# Side-chain changes in a minibinder against a DUF3617 domain-containing protein

The starting design, a 70-residue minibinder, met its target, a DUF3617 domain-containing protein, mainly through its second strand and first helix.

Target: MKKLLLLAPLALSACNSGPSVEATNASAKEVAEKVAASGAAPSLSPGRWEGTATITNMEIPGMPPEAAARMKGAMATGHSFANCLTPEQAKKPAADFFSGDNKDCRYDHFSMANGRLDAKMQCKSAGMTVDATMTGKFSSDNYQMTMTTKSAGAAGQPMTAHTMTLKMDARRTGECTGKETS

Starting design: GVRIKLRKGNNEMDFELAEPPADEEELRLAAFLIVTQHRAFFFSPSDEPIEIIITEDGVERTMTSDDLNN

In silico complex, binder last:
């Protein structure tokens, strides 16, 4: 008997990777639906989360140099934050996590697997087009995420042209206290 | 100081500017940049715009992410 099939299946057993999502040229809604259906969303544990957000690059070419220096100084320090992640929120973080409330976002690509995010999207916001890239690594009790936005700005508003990079680091620290939002 | 708080659903983030903006245009730009960069903090699935609460010398005022378009 020829093991015609014999062998080949073995090579496929390596398809053991967990749930994943890949999308190209897709709306934020399409991506959110794919993530919800796939099980690929990071399984963040509900509770109190604490972290820092740091602006690691800020360029505003339409701003006078003195004003740009003041803006960089005003925003240069990292910010500490605390959030309460409820069980309901933990089930659907992807929809707001990657697009927020902007329905005019479209992903050039979106990749999420094994707790890793890699995405590039374009949004229309505040009368301008904003390009964003996002990379992140997520587990049940911590994450890191880097997001870079770039825009040529809105017509007649040269100070809205920018390139800005944000790095976030967060971890679950315990149960919610009820004071995370203030 | 000048504080900027973002609110969407039950989630809030609070930012204190290290230096006060020179005028309203700089303040609105700071708010715009903060909103643009921090949308990923909000874990809530919601269609509501992000509320922006600006506190200057203890006096609060509120706008939304939509108001930054104007």
């Amino acid at each position: 008997m020829k093991k015609l099939l014999l062998l080949a299946p073995l090579a496929l057993s390596a398809c053991n990777s967990g749930p994943s999502v890949e999308a190209t040229n897709a709306s934020a809604k399409e991506v959110a639906e794919k993530v919800a259906a796939s099980g690929a969303a990071p399984s963040l544990s509900p509770g109190r989360w604490e972290g820092t957000a740091t602006i690691t690059n800020m360029e505003i070419p339409g701003m006078p140099p003195e004003a740009a220096a003041r803006m960089k100084g005003a925003m240069a320090t990292g910010h500490s934050f605390a959030n309460c992640l409820t069980p309901e929120q933990a089930k659907k973080p992807a929809a707001d996590f990657f697009s927020g409330d902007n329905k005019d976002c479209r992903y050039d690509h979106f990749s999420m697997a094994n707790g890793r995010l890699d995405a590039k999207m374009q949004c229309k916001s505040a009368g301008m087009t904003v390009d964003a890239t996002m990379t992140g690594k997520f587990s049940s009790d911590n994450y890191q995420m880097t997001m870079t936005t770039k825009s040529a700005g809105a017509a007649g508003q040269p100070m809205t042209a920018h390139t800005m990079t944000l790095k976030m680091d967060a971890r679950r620290t315990g149960e919610c206290t009820g004071k995370e939002t203030s | 100081g000048v504080r900027i708080k973002l609110r969407k659903g039950n989630n809030e983030m609070d930012f204190e500017l290290a230096e006060p903006p020179a005028d309203e245009e700089e303040l609105r730009l700071a708010a715009f940049l903060i909103v643009t960069q921090h949308r990923a903090f909000f874990f809530s699935p919601s269609d509501e715009p992000i509320e922006i609460i600006i506190t200057e010398d203890g006096v609060e005022r509120t706008m939304t992410s939509d108001d930054l378009n104007n």

The binder's strand lay against target His79 and Phe81. Its helix covered a methionine-rich surface and formed salt bridges with target Arg70 and Asp101. All structures and binding outcomes were computed, not measured in the laboratory. Each round modified the best design so far, called the baseline.

## 1. Asp14Asn

Predicted binding after Asp14Asn was on par with that of the baseline, and the change was not kept. On the binder's second strand, Asp14 had no stable partner, and the neutral amide only grazed target His79 and Ser80.

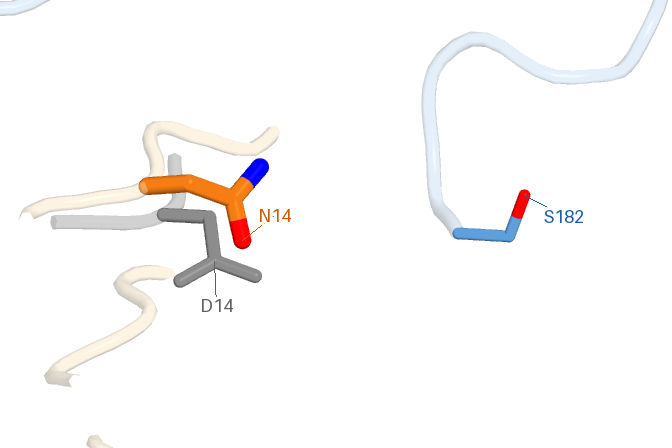
Asp14Asn near target Ser182, with the old side chain in gray, the new one in orange and the target in blue. Dashes in these pictures mark polar contacts in a single prediction; the text counts only contacts that most of the models share.

## 2. Asn10Ser + Asp14Asn + Ser44Val

When Asn10Ser + Asp14Asn + Ser44Val was tried, modelled binding rose, and the variant became the baseline. Binder loop positions 10 and 44 and strand position 14 made only marginal contacts. The pose shifted, however, bringing binder Phe15, Leu17 and Glu26 against target Ile55, Met75 and Met71, respectively, while some helix contacts lapsed. This repacking may explain the gain, which could not be assigned to any one change.

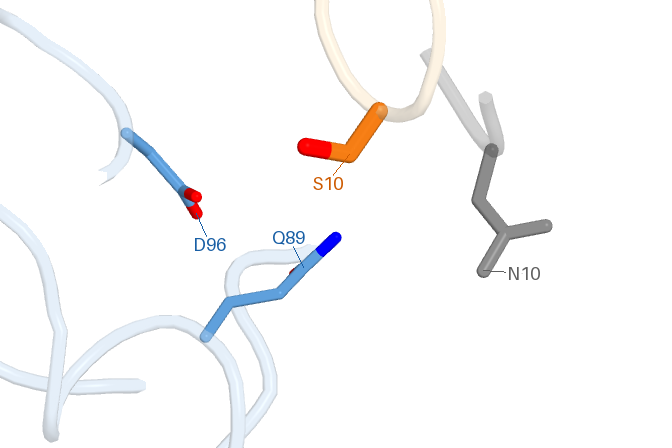
Asn10Ser, shown with target Gln89 and Asp96.

## 3. Ile34Ser

The predicted consequence of Ile34Ser for complex formation was a large gain, and the change was carried forward. In the binder's helix, Ile34 had rested on target Met75, which the small, polar serine scarcely reached. Elsewhere, binder Arg7 met target Thr181, and binder Ser10 settled against target Cys84, hydrogen-bonding to its backbone. Removing a bulky, branched side chain may have let the binder seat better.

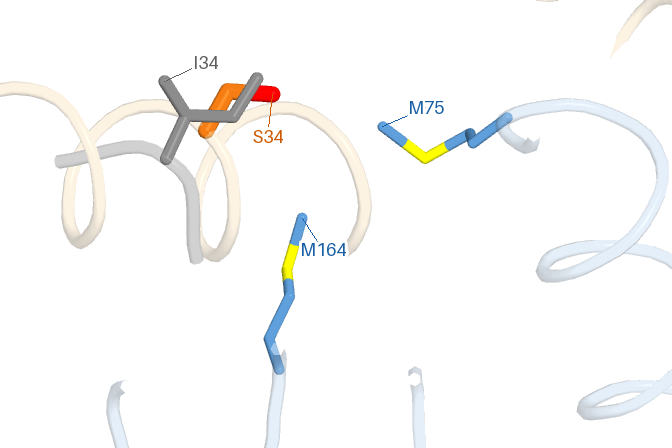
Ile34Ser, shown with target Met75 and Met164.

## 4. Gln37Ile

With Gln37Ile present, the binder's hold was predicted to loosen sharply, so the baseline stood. Both side chains reached from the helix to target Met164 and Leu166, and isoleucine added target Ile55, but it could not replace glutamine's hydrogen bond to target Thr149. That bond appeared to matter more than extra nonpolar contact. The contacts recently gained by binder Arg7 and Ser10 also disappeared.

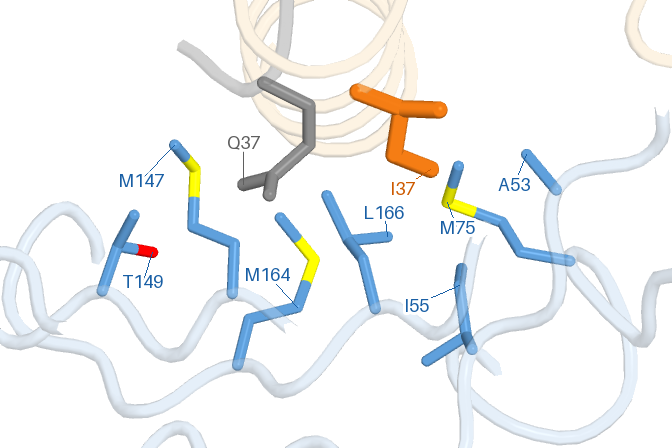
Gln37Ile among target Ile55, Thr149, Met164 and Leu166.

## 5. Phe15Tyr

With Phe15Tyr in place, the binder fell far below the baseline in predicted binding, and the change was dropped. Binder Phe15, on the second strand, had nestled among target Ile55, Met75, His79 and Leu166. Tyrosine kept only Ile55 and His79, suggesting that its hydroxyl fitted this largely nonpolar site poorly. The binder's Arg7 and Ser10 contacts were again lost.

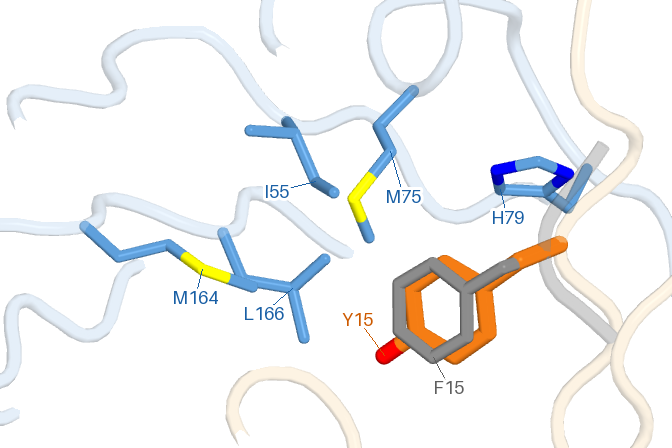
Phe15Tyr among target Ile55, Met75, His79 and Leu166.

## 6. Pro45Tyr

Computed binding after Pro45Tyr was far worse than that of the baseline, which was retained. In the loop after the binder's helix, proline had only skimmed the target. Tyrosine reached target Cys105, Met121 and Cys123 and made a backbone hydrogen bond with target Asn102. Yet binder Ser10 lost target Cys84, and binder Glu12 lost its backbone pairing with target Ala82. Accommodating the ring, or losing proline's rigidity, may have disturbed these distant contacts.

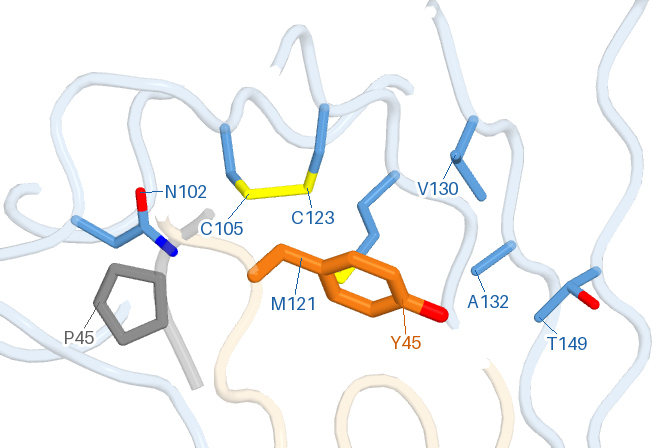
Pro45Tyr near target Asn102, Cys105, Met121 and Cys123, with the old binder laid onto the new pose.

## 7. Ala18Gly

When Ala18Gly was tried, modelled binding dropped steeply, and alanine stayed. This binder loop residue kept its backbone hydrogen bond with target Ala74 but lost the methyl group that had pressed against it. The binder's Arg7 and Ser10 contacts also lapsed. Lost packing and glycine's greater flexibility were both plausible causes.

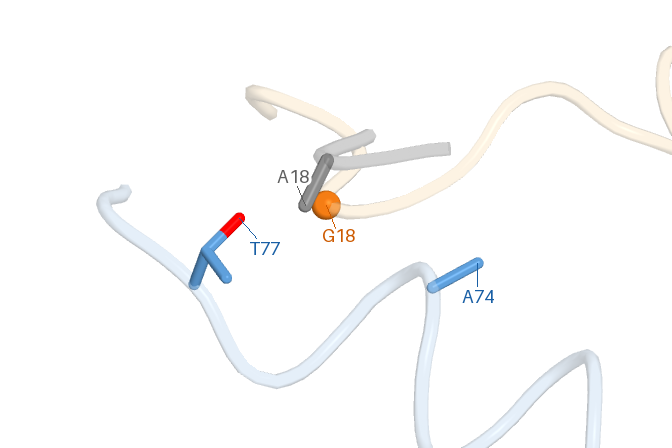
Ala18Gly, shown with target Ala74 and Thr77.

## 8. Glu26Ile

Glu26Ile brought a large predicted loss in complex formation and was set aside. From the binder's helix, Glu26 had formed a salt bridge with target Arg70 while lying against target Met63 and Met71. Isoleucine could not pair with the charge and only brushed the methionines, so glutamate's charge and reach probably both mattered. The binder's Arg7 and Ser10 contacts were lost too.

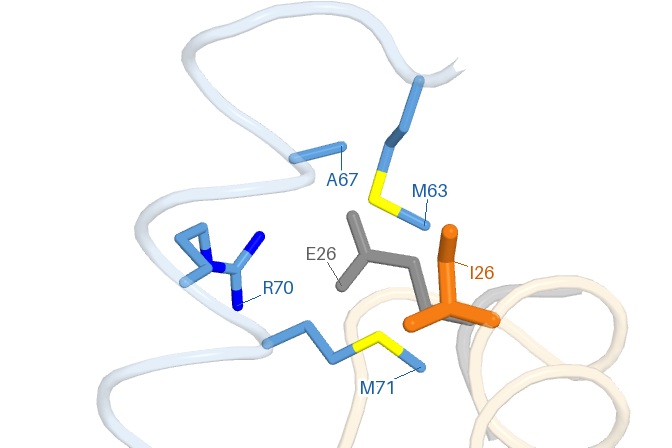
Glu26Ile near target Met63, Ala67, Arg70 and Met71.

## 9. Gly9Asp + Ala18Glu + Leu33Gln

With Gly9Asp + Ala18Glu + Leu33Gln present, the binder's hold was expected to loosen greatly, and none of the changes was kept. In the baseline, binder loop residues Gly9 and Ala18 lay by target Thr181 and Ala74, respectively, and helix residue Leu33 leaned on target Ile60 and His162. The variant could not be placed reliably, so its contacts were unknown. Added polarity at nonpolar contacts may have hurt, but no single change could be blamed.

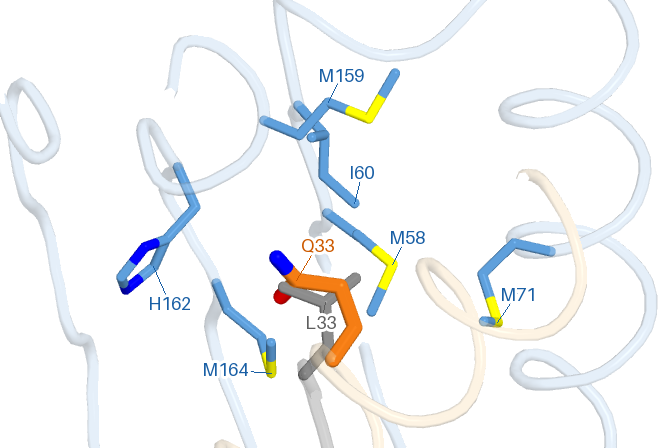
Leu33Gln, shown with target Ile60, His162 and Met164.

## 10. Thr36Leu

With Thr36Leu in place, the binder substantially underperformed the baseline in the predictions, and threonine stayed. Thr36, on the binder's helix, had sat against target Val130, whereas leucine met target His162 instead, and the binder's Arg7 and Ser10 contacts disappeared. The longer side chain may not have fitted the space beside target Val130.

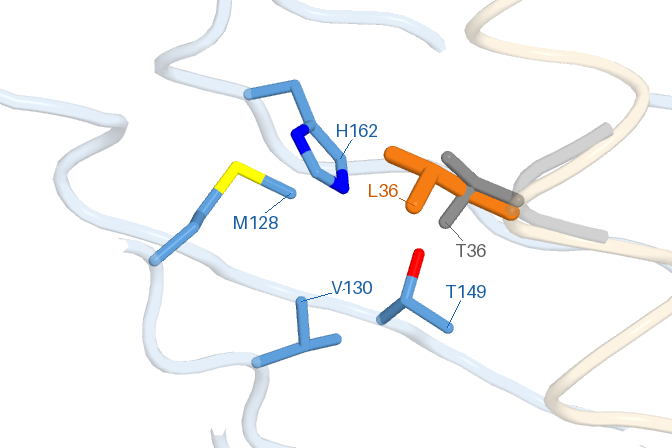
Thr36Leu among target Met128, Val130, Thr149 and His162.

## 11. Phe42Gln

Predicted binding after Phe42Gln was much weaker than that of the baseline, so the change was discarded. At the end of the binder's helix, Phe42 had lain against target Asn83, while glutamine made only glancing contact with target Asp96 and Phe97. The pose shifted, and the binder's Arg7 and Ser10 contacts were lost, suggesting that the ring helped set its orientation.

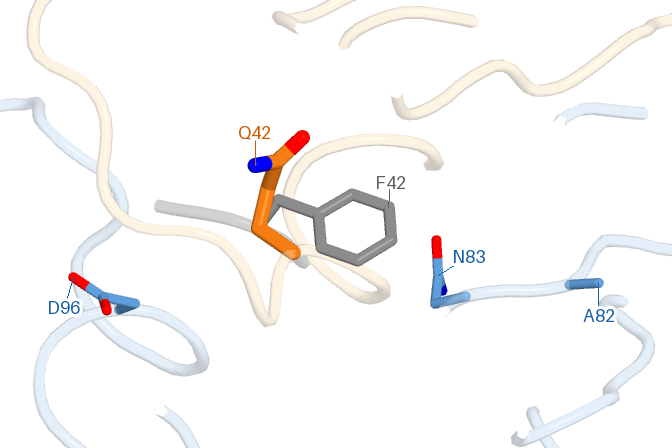
Phe42Gln near target Ala82, Asn83 and Asp96.

## 12. Asn14Asp

When the reversal Asn14Asp was tried, modelled binding fell sharply, and asparagine was retained. In this baseline, binder Asn14 hydrogen-bonded to target Ser80 through both backbone and side chain. Aspartate merely grazed target His79, and the binder's Arg7 and Ser10 contacts went as well. Because the two residues had performed alike in round 1, the amide's value probably depended on how the strand sat after the other accepted changes.

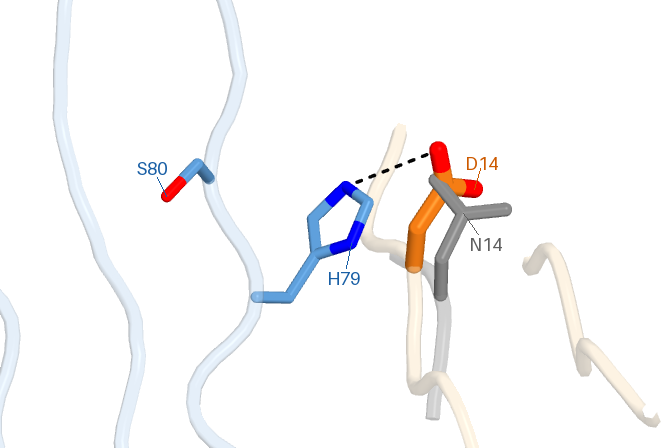
Asn14Asp, shown with target His79 and Ser80.

## 13. Phe41Leu

The computed consequence of Phe41Leu was a large loss of binding, leaving the baseline unchanged. From the binder's helix, Phe41 had contacted target Phe81, Tyr143, Met145, Met147 and Met168. Leucine kept the methionines but lost the aromatic partners, and the binder's Arg7 and Ser10 contacts lapsed. The pocket appeared to need a ring's size and shape as well as hydrophobicity.

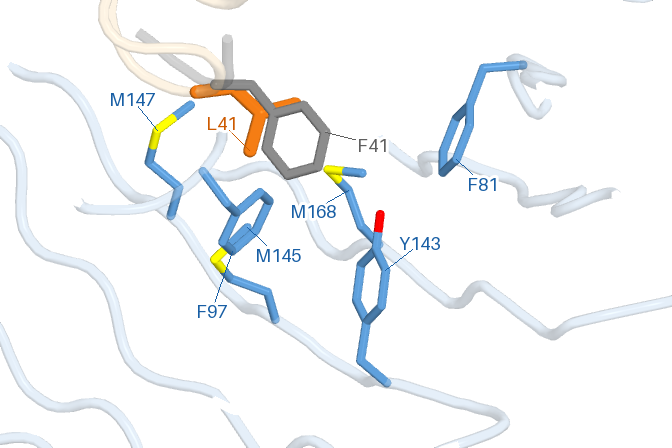
Phe41Leu among target Phe81, Tyr143, Met145, Met147 and Met168.

## 14. Leu17Arg + Leu33Lys + Phe42Tyr

With Leu17Arg + Leu33Lys + Phe42Tyr present, the binder's hold was predicted to weaken greatly, and the variant was dropped. Binder strand residue Leu17 had touched target Met75, while on the binder's helix Leu33 met target Ile60 and His162, and Phe42 met target Asn83. No dependable pose emerged for the variant. Burying positive charges in place of leucines would probably be costly, although the changes were not tested separately.

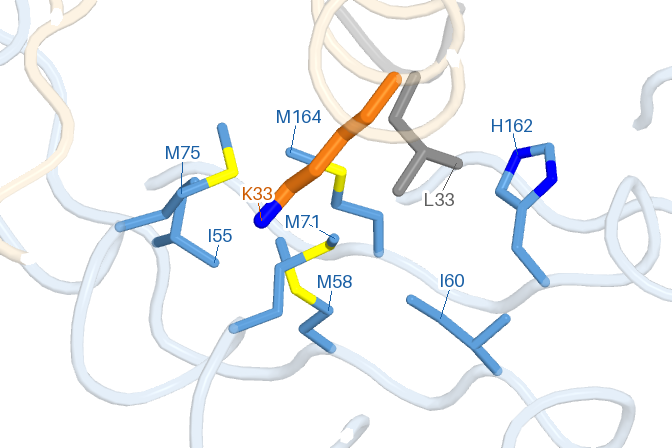
Leu33Lys near target Ile60, His162 and Met164, with the variant laid onto the earlier design's pose.

## 15. Lys5Arg

With Lys5Arg in place, the binder outperformed the baseline in predicted binding and replaced it. On the binder's first strand, lysine had brushed target Ser182, and arginine touched target Thr181 just as lightly. Binder Phe43 exchanged target Phe97 for Asn102. These small differences did not clearly explain the gain.

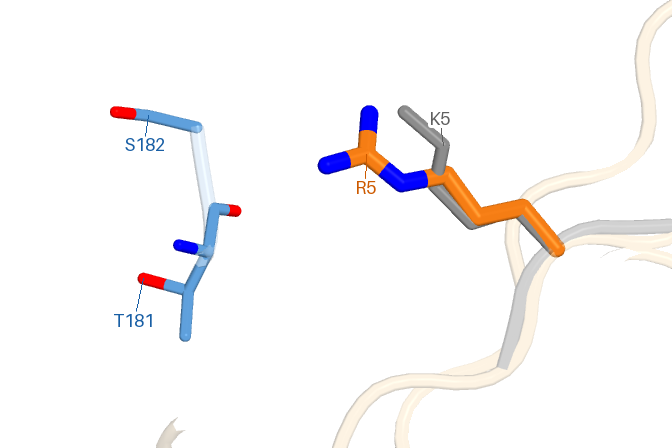
Lys5Arg, shown with target Thr181 and Ser182.

## 16. Gly9Met

Modelled binding after Gly9Met was far worse than that of the baseline, and glycine stayed. Binder Gly9 had lain at the edge of target Thr181, and methionine found no lasting partner. Binder Ser10, Phe15 and Glu16 lost packing against target Cys84, Leu166 and Gly78, respectively. The loop may require a backbone shape that glycine adopts more easily.

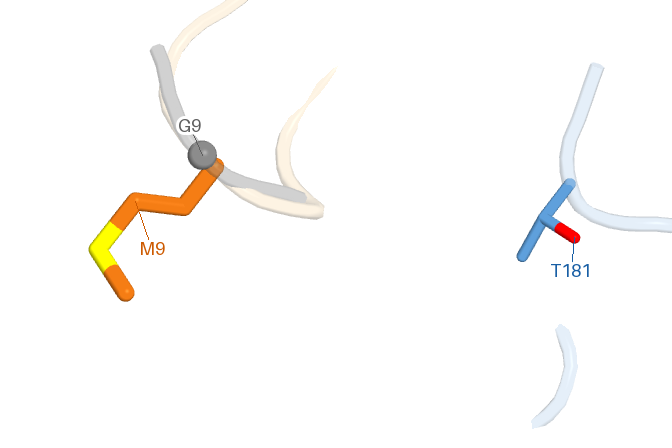
Gly9Met, shown with target Thr181.

## Final design and target preferences

The best design came from round 15 and carried Lys5Arg + Asn10Ser + Asp14Asn + Ile34Ser + Ser44Val. Its predicted binding was far better than that of the start, and its interface was modelled with confidence.

Final design: GVRIRLRKGSNEMNFELAEPPADEEELRLAAFLSVTQHRAFFFVPSDEPIEIIITEDGVERTMTSDDLNN

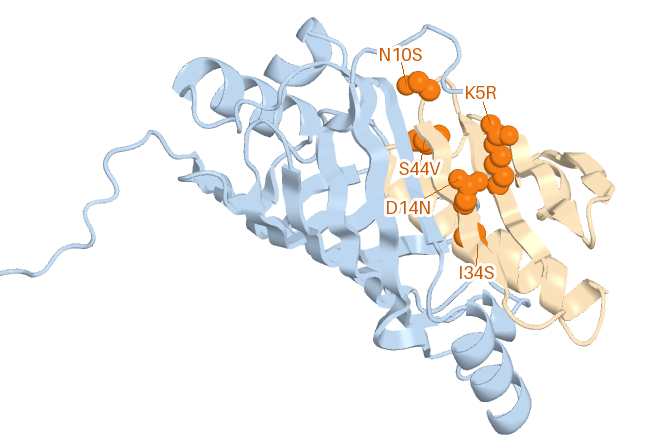
The final complex, with the target in pale blue, the binder in pale orange and the side chains that differ from the start as orange spheres.

The predictions favored a binder strand paired with target Ser80 and Ala82, alongside a helix covering the methionine-rich surface. The binder's nonpolar contacts were best served by phenylalanine at 15, 41 and 42 and alanine at 18, supported by leucines at 17, 29 and 33 that were never varied alone. Polar side chains were favored where they had specific partners: binder Asn14 with target Ser80, binder Glu26 with target Arg70, and binder Gln37 with target Thr149.

Elsewhere on the binder, the predictions preferred compact Ser34 and Thr36, Gly9 and Pro45 in the loops, and Arg5 at the rim. Contact between binder Ser10 and target Cys84 marked the best poses and was lost in most poorer variants, even after distant changes. The predictions argued against removing paired polar groups, putting polar groups into nonpolar sites, and adding bulk at binder positions 9, 36 or 45, even where the larger residue made more local contact.